The surface this binder covers is mostly helical, a stretch of alanines and larger hydrophobic side chains bordered by polar and charged ones. It belongs to an IrrE N-terminal-like domain-containing protein from Alphaproteobacteria.

Target sequence, possibly a single domain: MARLSIPQLPPYAAEAIARHQVEAPVKLGAIANDLGVKVVISDLPLAVSGMLVLDKDDRQTWTIKVNRHEHRNRQRFTIAHEIAHYVLHRDVIGNELVDDTFYRSGLSERREYEANALAAEILMPWHLITQLMRNGERDVDKLAEALQVSPAAMNIRLGVLT

Starting minibinder, 92 residues: NEELEELIWKFFGIAMEYDFLIIDAREGKISKEEARKKLKEIQEKQEKTFKKFNEALKKIKGEEKERYKKVAENIKKFFKKQAEEMEEILKQ

The two are predicted to dock like this:
């Protein structure tokens, strides 16, 4: 599996994402807005982290629904994950995609890995991690706080994902 | 190596699941009994995924193999940290 990188995405997506990765934390709402994607916090079933839904009437407008009952850092990963599906997988989603709390859906396991990989690139770009470290922040928990991601996401990014 | 990279993303998902279990348990959103049940499920996923990872490691050699061995060491170190946090929460 090739590692997904922001510059290799279609220009519209690469520009929308990169524009809002200039300082921590990454502003996912601004990215979604530039992509023309709505983001709403909703009362979803406990087992559902998020949804990516195409408007039935106009068949053009996509909405990310995020579970209101989840921790903010989980909500942020969910938004990034659904943005990734919007960018990478619209041709296979149909009208909606439902992601459970383990970020599994009706899509193939490979496509879910791709969405997780791109979500990590969106939320934890190396240039921001490097910038924070140059400014003296070397504690993994402090880095996670600055980027507003879970400690697990930050630890895996730093120790495993290069 | 595609198989090893996919397994790394599986570890990523398991680690996030564990993180949110720790948060839920610390905040009292679930009982200790529920937390122990979910912890057992996570541990089974960890075990199964490490078994597959180790099998995939046997298929490669040299510098590439040593790199993935270090990846596995880092993952184990982090899971140990999560286990220590969870043990402290359940001890209370």
């Amino acid at each position: 599996m090739a590692r997904l990188s922001i510059p290799q995405l279609p220009p519209y997506a690469a520009e929308a994402i990169a524009r809002h990765q200039v300082e921590a934390p990454v502003k996912l709402g601004a990215i979604a807005n530039d992509l023309g994607v709505k983001v709403v916090i909703s009362d979803l079933p406990l087992a559902v982290s998020g949804m990516l839904v195409l408007d039935k009437d106009d068949r053009q407008t996509w909405t990310i629904k995020v579970n209101r009952h989840e921790h903010r850092n989980r909500q942020r990963f969910t938004i990034a994950h659904e943005i990734a599906h919007y960018v990478l997988h619209r041709d296979v989603i149909g009208n909606e995609l439902v992601d459970d709390t383990f970020y599994r859906s009706g899509l193939s396991e490979r496509r879910e890995y791709e969405a997780n990989a791109l979500a990590a690139e969106i939320l934890m770009p190396w240039h921001l991690i490097t910038q924070l470290m140059r400014n003296g922040e070397r504690d993994v928990d402090k880095l996670a706080e600055a980027l507003q991601v879970s400690p697990a996401a930050m630890n895996i990014r730093l120790g495993v994902l290069t | 190596n595609e198989e090893l990279e996919e397994l790394i993303w599986k570890f990523f998902g398991i680690a996030m699941e564990y993180d949110f279990l720790i948060i839920d348990a610390r905040e009292g959103k679930i009982s200790k009994e529920e937390a122990r049940k979910k912890l057992k499920e996570i541990q089974e996923k960890q075990e199964k995924t490490f078994k597959k990872f180790n099998e995939a490691l046997k298929k490669i050699k040299g510098e590439e193999k040593e790199r993935y061995k270090k990846v596995a060491e880092n993952i184990k170190k982090f899971f140990k940290k999560q286990a220590e946090e969870m043990e402290e929460i359940l001890k209370q």

Every structure and outcome here is computed, not measured. The starting binder meets the target through its helices 1 and 3. All mutations are in the binder, and each variant is built on, and compared with, the best design so far.

## Positions 5, 19 and 67

What happens when p.Glu5Trp/p.Asp19Gln/p.Arg67Trp replaces three charged side chains? Predicted binding is sharply reduced, and the binder cannot be reliably placed. Asp19, on helix 1, normally hydrogen-bonds to the target's Ser150 and Ala152 backbone, where a longer, neutral glutamine may fit poorly. The bulky tryptophans replace residues with no steady target contact, but could also contribute.

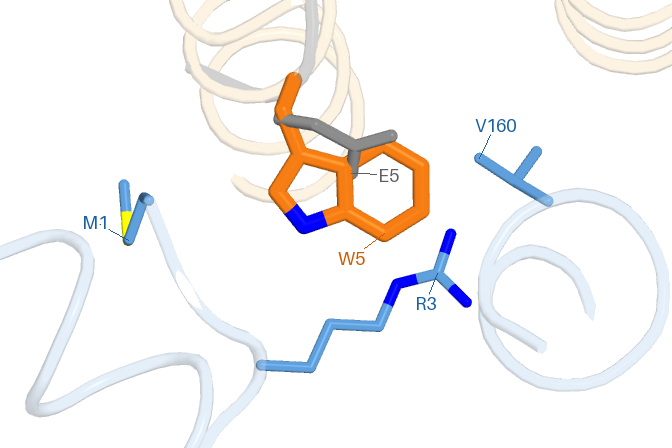
Here p.Glu5Trp is overlaid on the earlier pose near target Met1, Arg3 and Val160, with the old side chain gray, the new one orange and target residues blue. Each close-up shows one of several predicted models, with close polar atoms joined by dashes; the text counts only contacts that most of the models share.

## Positions 10 and 74

Does p.Lys10Arg/p.Asn74Leu make a difference? Predicted binding is essentially unchanged, so neither mutation is kept. On helix 1, Arg10 preserves the salt bridge to target Glu109 but approaches the target's positive Arg104. On helix 3, Leu74 trades a hydrogen bond to the target's Gly159 backbone for contact with Val160, which binder Ile8 and Ile75 stop touching. Gains and losses may cancel.

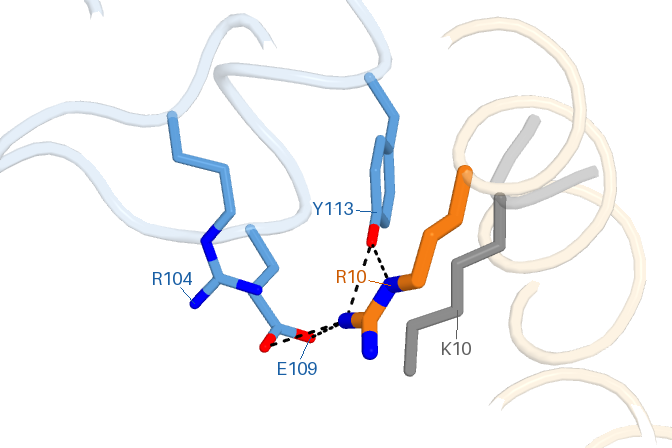
The p.Lys10Arg mutation appears with target Arg104, Glu109 and Tyr113.

## Positions 5, 6 and 12

How does helix 1 respond to p.Glu5Gly/p.Glu6Gln/p.Phe12Asn? The variant ranks far worse, with no dependable bound arrangement. Binder Phe12 ordinarily nestles among target Phe77, Ala153, Ile156 and Leu161, an oily setting that probably disfavors a small polar amide. Glutamine also lacks the charge that pairs Glu6 with target Arg110, and glycine may loosen the helix.

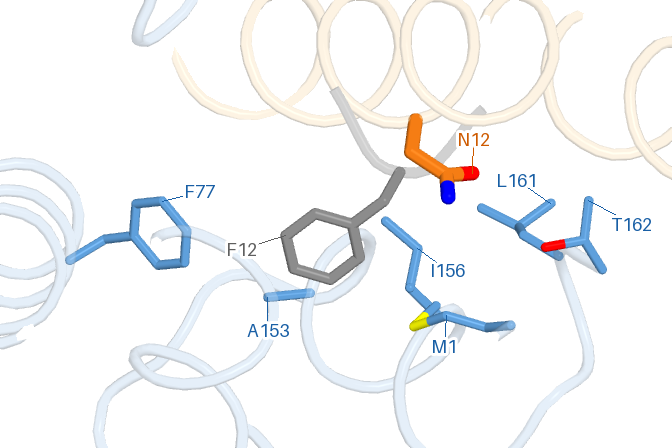
Target residues including Phe77, Ala153, Ile156 and Leu161 surround p.Phe12Asn.

## Positions 5, 10 and 17

What comes of p.Glu5Pro/p.Lys10Arg/p.Glu17Gln, all on helix 1? The combination is predicted to weaken binding, and the binder's placement becomes uncertain. Proline lacks a backbone hydrogen-bond donor and may distort the helix, while Gln17 alters a residue lying against target Phe102. Their effects cannot be separated here.

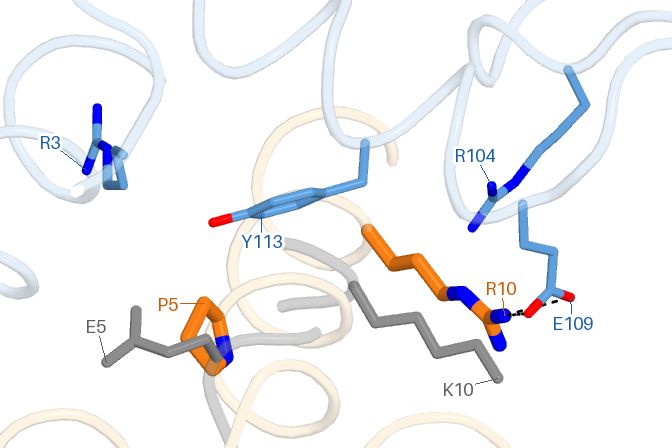
Both p.Lys10Arg and p.Glu5Pro are shown with target Arg3, Arg104, Glu109 and Tyr113.

## Positions 12, 17 and 74

Where does p.Phe12Trp/p.Glu17Arg/p.Asn74Glu lead? The modelled interaction gets much weaker, and no clear complex emerges. Tryptophan is hydrophobic but may be too large for the space Phe12 fills. The other mutations reverse a charge beside target Phe102 and add one beside the target's Gly159 backbone, so the ring need not be the sole cause.

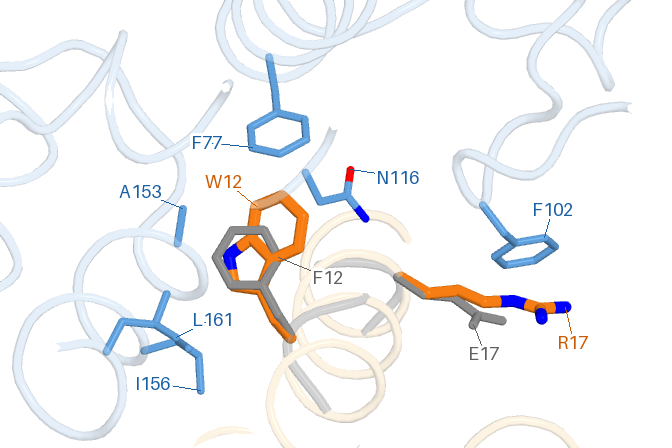
Laid onto the earlier pose, p.Phe12Trp/p.Glu17Arg appears with target Phe77, Phe102, Ile156 and Leu161.

## Positions 19 and 75

How much do the conservative swaps p.Asp19Glu/p.Ile75Val matter? They are predicted to weaken binding greatly, leaving the binder's position unresolved. Glutamate keeps the charge but adds a carbon, possibly overshooting target Ser150. Valine shortens a helix 3 side chain that rests on target Val160.

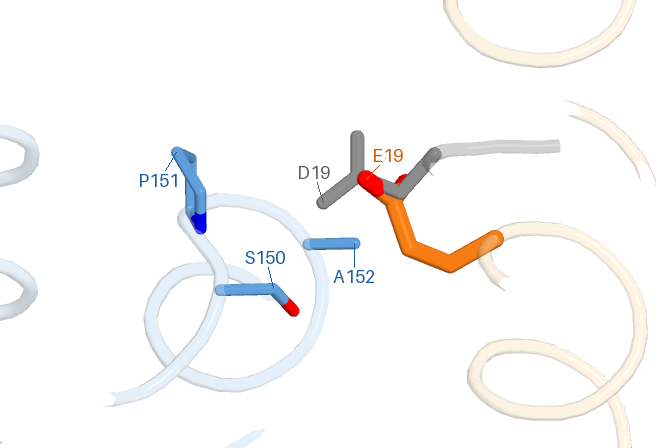
The p.Asp19Glu mutation is drawn beside target Ser150, Pro151 and Ala152.

## Positions 19, 20 and 75

What if aromatic rings are redistributed by p.Asp19Tyr/p.Phe20Leu/p.Ile75Phe? This variant ranks far worse and has no trustworthy pose. Tyr19 and Phe75 may crowd target Ser150 and Val160 respectively. Leu20 meanwhile removes the flat helix 1 ring that lies against target Arg74 and Ser150.

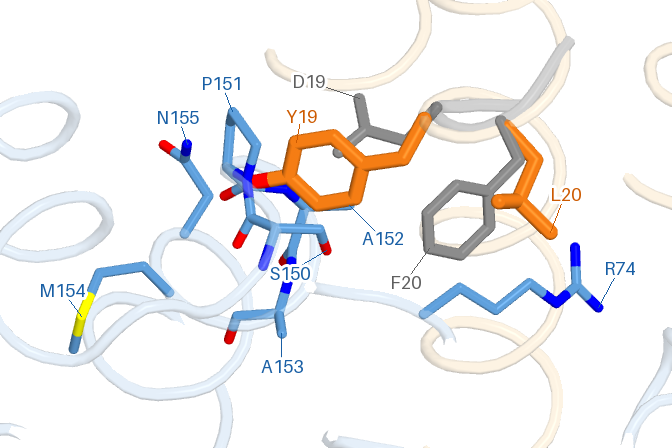
Superimposed on the earlier pose, p.Asp19Tyr/p.Phe20Leu is shown with target Arg74 and Ser150 through Asn155.

## Positions 10 and 74 again

Which way does p.Lys10Glu/p.Asn74Ile move the design? Predicted binding is improved, and both mutations are carried forward. Glu10 exchanges the salt bridge to target Glu109 for a potential repulsion, yet it touches and hydrogen-bonds to target Tyr113. Ile74 replaces a hydrogen bond with packing against target Gly159 and Val160, a patch that plausibly suits a nonpolar side chain. Binder Ile42 also reaches target Phe102. Neither mutation can be credited alone.

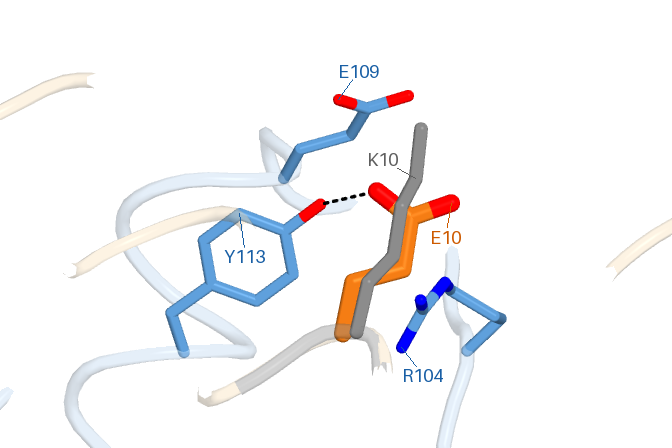
Target Arg104, Glu109 and Tyr113 accompany p.Lys10Glu.

## Positions 10, 16 and 78

What follows from p.Glu10Lys/p.Met16Gln/p.Phe78Leu? The modelled interaction gets much stronger, making this the best design so far. The restored Lys10 only grazes target Glu109 but removes the like-charge pairing. Gln16, on helix 1, keeps methionine's contacts with target Phe77 and Ala153. Leu78, on helix 3, retains target Ala152 and Asn155 and adds Ile156, perhaps fitting more closely than a ring. These modest shifts do not fully explain the large gain, especially as binder Asp19 loses its hydrogen bond to target Ser150.

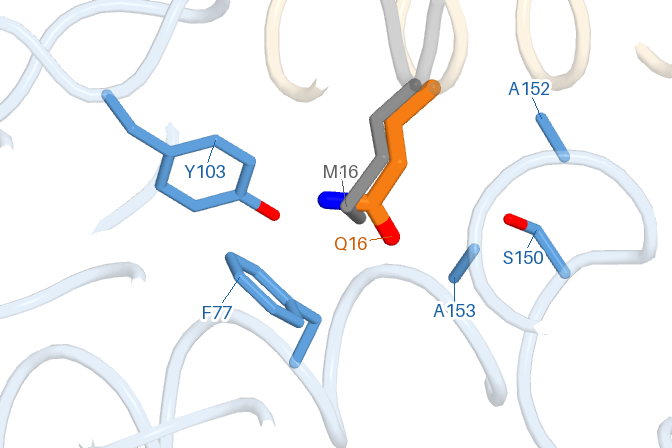
The p.Met16Gln mutation sits among target Phe77, Tyr103, Ser150, Ala152 and Ala153.

## Positions 5, 12 and 27

How does p.Glu5Leu/p.Phe12Ile/p.Glu27Val fare along helix 1? It ranks far worse, without a convincing bound structure. Glu5 and Glu27 merely brush the target, whereas Phe12 contacts its Phe77, Met124, Ala153, Ile156 and Leu161. Isoleucine probably cannot fill that pocket as the ring does, although removing two charges may also matter.

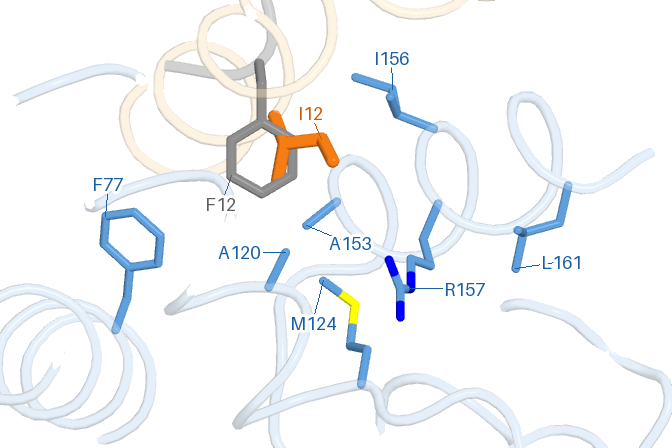
Around p.Phe12Ile lie target residues including Phe77, Met124, Ala153, Ile156 and Leu161.

## Positions 6 and 19

What is the effect of p.Glu6Ala/p.Asp19Glu? Predicted binding is greatly reduced. Ala6 gives up contact with target Tyr113 and hardly reaches Glu109. Glu19 still hydrogen-bonds to the target's Ala152 backbone and now touches Pro151, but binder Phe12 loses target Leu161 and binder Gln16 loses target Ala153. The longer acid may nudge helix 1 out of place, which would fit both variants carrying it.

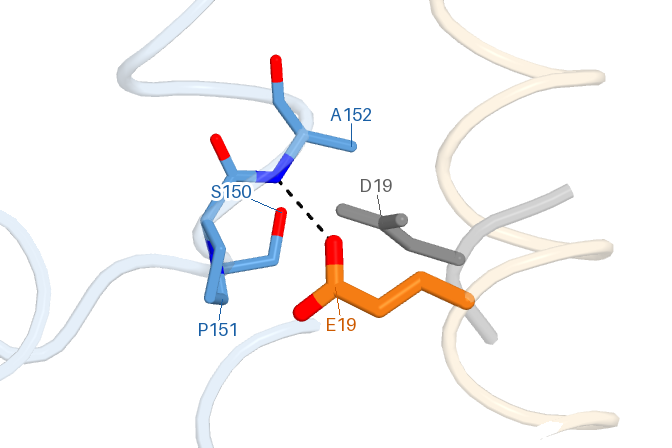
This view shows p.Asp19Glu with target Ser150, Pro151 and Ala152.

## Positions 5, 6 and 13

What does p.Glu5Ile/p.Glu6Ile/p.Gly13Asn do on helix 1? It is predicted to strengthen binding, and all three mutations are kept. Ile5 lies against target Ala2, Arg3, Leu4 and Tyr113, where glutamate made little contact, and Ile6 shifts from target Tyr113 to Glu109. Unlike glycine, Asn13 touches target Phe102 and Tyr103 and hydrogen-bonds to the Phe102 backbone. The broader footprint is a plausible explanation.

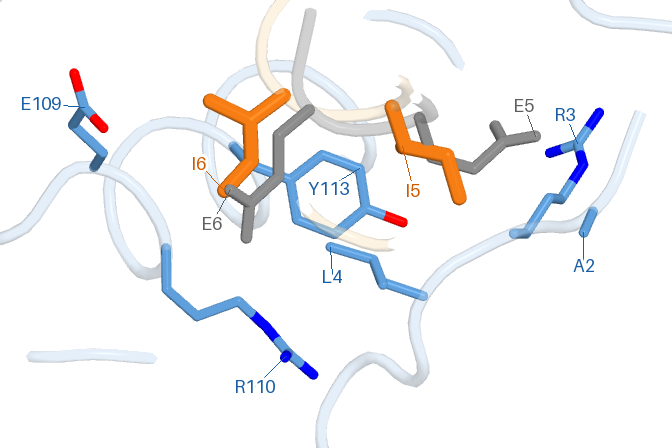
The p.Glu5Ile/p.Glu6Ile pair appears with target Ala2, Arg3, Leu4, Glu109, Arg110 and Tyr113.

## Positions 13, 20 and 45

Does p.Asn13Ser/p.Phe20Tyr/p.Lys45Ala shift the balance? The variant ranks about the same and is set aside. Ser13 loses the hydrogen bond to target Phe102, while Tyr20 keeps target Asn73, Arg74 and Ser150 but leaves His71. On helix 2, Ala45 gives up target Phe102 but also removes a positive charge near target Arg104, a relief that may offset the losses.

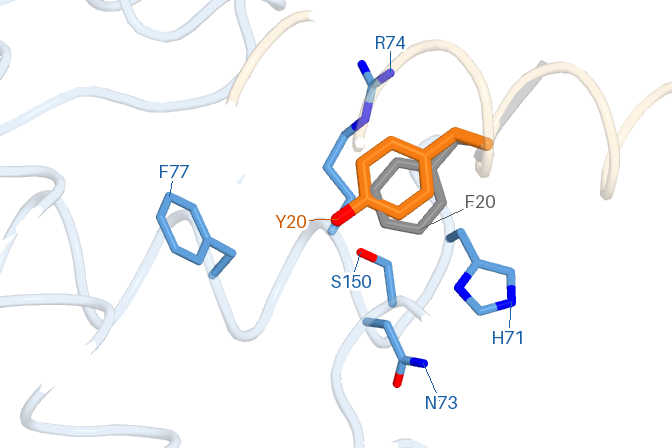
Target His71, Asn73, Arg74, Phe77 and Ser150 frame p.Phe20Tyr.

## Positions 9, 20 and 52

How does p.Trp9Tyr/p.Phe20Tyr/p.Lys52Arg compare? It ranks better and becomes the best design so far. On helix 1, Tyr9 retains target Tyr113, Asn116, Ala117 and Leu161, leaving target Ala120 to binder Phe12. Tyr20 adds a hydrogen bond to the target's Arg74 backbone, and Arg52 forms a new salt bridge from helix 2 to target Glu109. Binder Asp19 regains its bond to target Ser150, though binder Asn13 leaves target Phe102 and Tyr103. The new polar links may explain the gain, but Tyr20 also occurs in the previous, neutral variant and may not suffice alone.

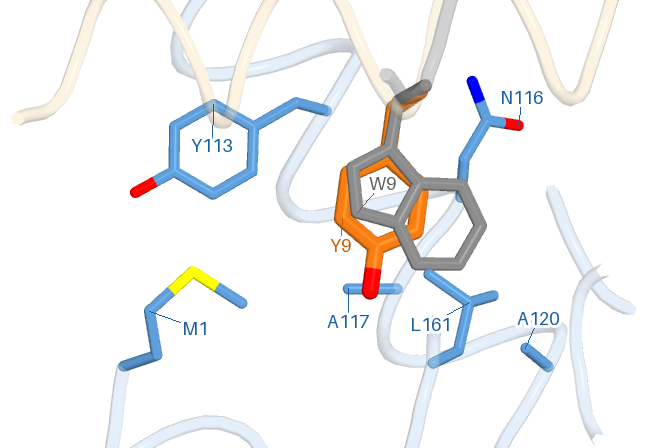
The p.Trp9Tyr mutation is shown with target Met1, Tyr113, Asn116, Ala117, Ala120 and Leu161.

## Positions 8, 19 and 20

What results from p.Ile8Val/p.Asp19Met/p.Tyr20Glu? The modelled interaction gets far weaker, with no well-defined placement. Methionine cannot reproduce aspartate's hydrogen bonds to target Ser150 and Ala152, and valine has less reach toward target Val160. Glu20 might in principle pair with target Arg74, but it sacrifices the ring that lies there. Any of these could contribute.

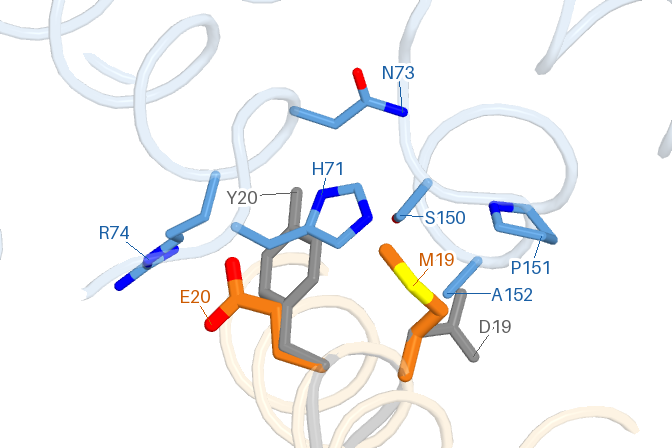
Overlaid on the earlier pose, p.Asp19Met/p.Tyr20Glu appears with target His71, Asn73, Arg74, Ser150, Pro151 and Ala152.

## What the target wants

The best design overall comes from p.Trp9Tyr/p.Phe20Tyr/p.Lys52Arg and ranks far better than the start, with a confidently predicted interface. It also inherits Ile5, Ile6, Asn13, Gln16, Ile74 and Leu78.

Its sequence: NEELIILIYKFFNIAQEYDYLIIDAREGKISKEEARKKLKEIQEKQEKTFKRFNEALKKIKGEEKERYKKVAEIIKKLFKKQAEEMEEILKQ

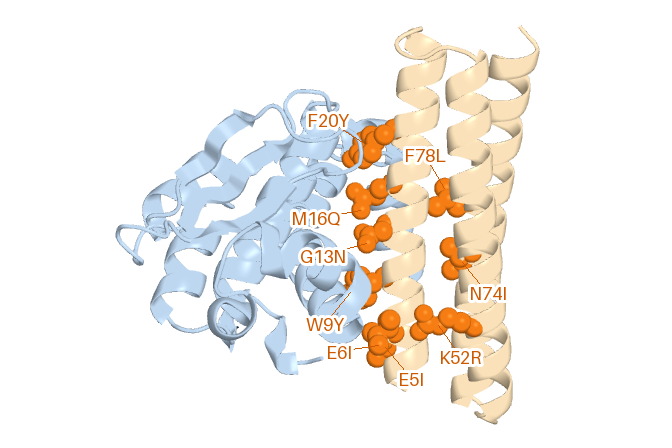
The whole complex shows the target in pale blue and the binder in pale orange, with side chains that differ from the start as orange spheres.

The predictions favor a binder anchored by helix 1, with phenylalanine at position 12 in the pocket around target Phe77, Ile156 and Leu161, and a short aspartate at 19 accepting hydrogen bonds from target Ser150 and Ala152. Every variant replacing either ranks far worse, though always with other mutations present. Aromatic rings at binder positions 9 and 20, both tyrosine in the best design, cover the regions around target Tyr113 and Arg74.

Around these anchors, the favored combinations put aliphatic side chains at binder positions 5 and 6 near target Tyr113, and at 74 and 78 against target Val160 and Ile156. Binder Asn13 and Gln16 supply neutral amides, while binder Lys10 and Arg52 complement target Glu109. The predictions argue against reshaping position 12 or lengthening position 19 and, more tentatively, against removing the ring at 20 or putting glycine or proline at 5.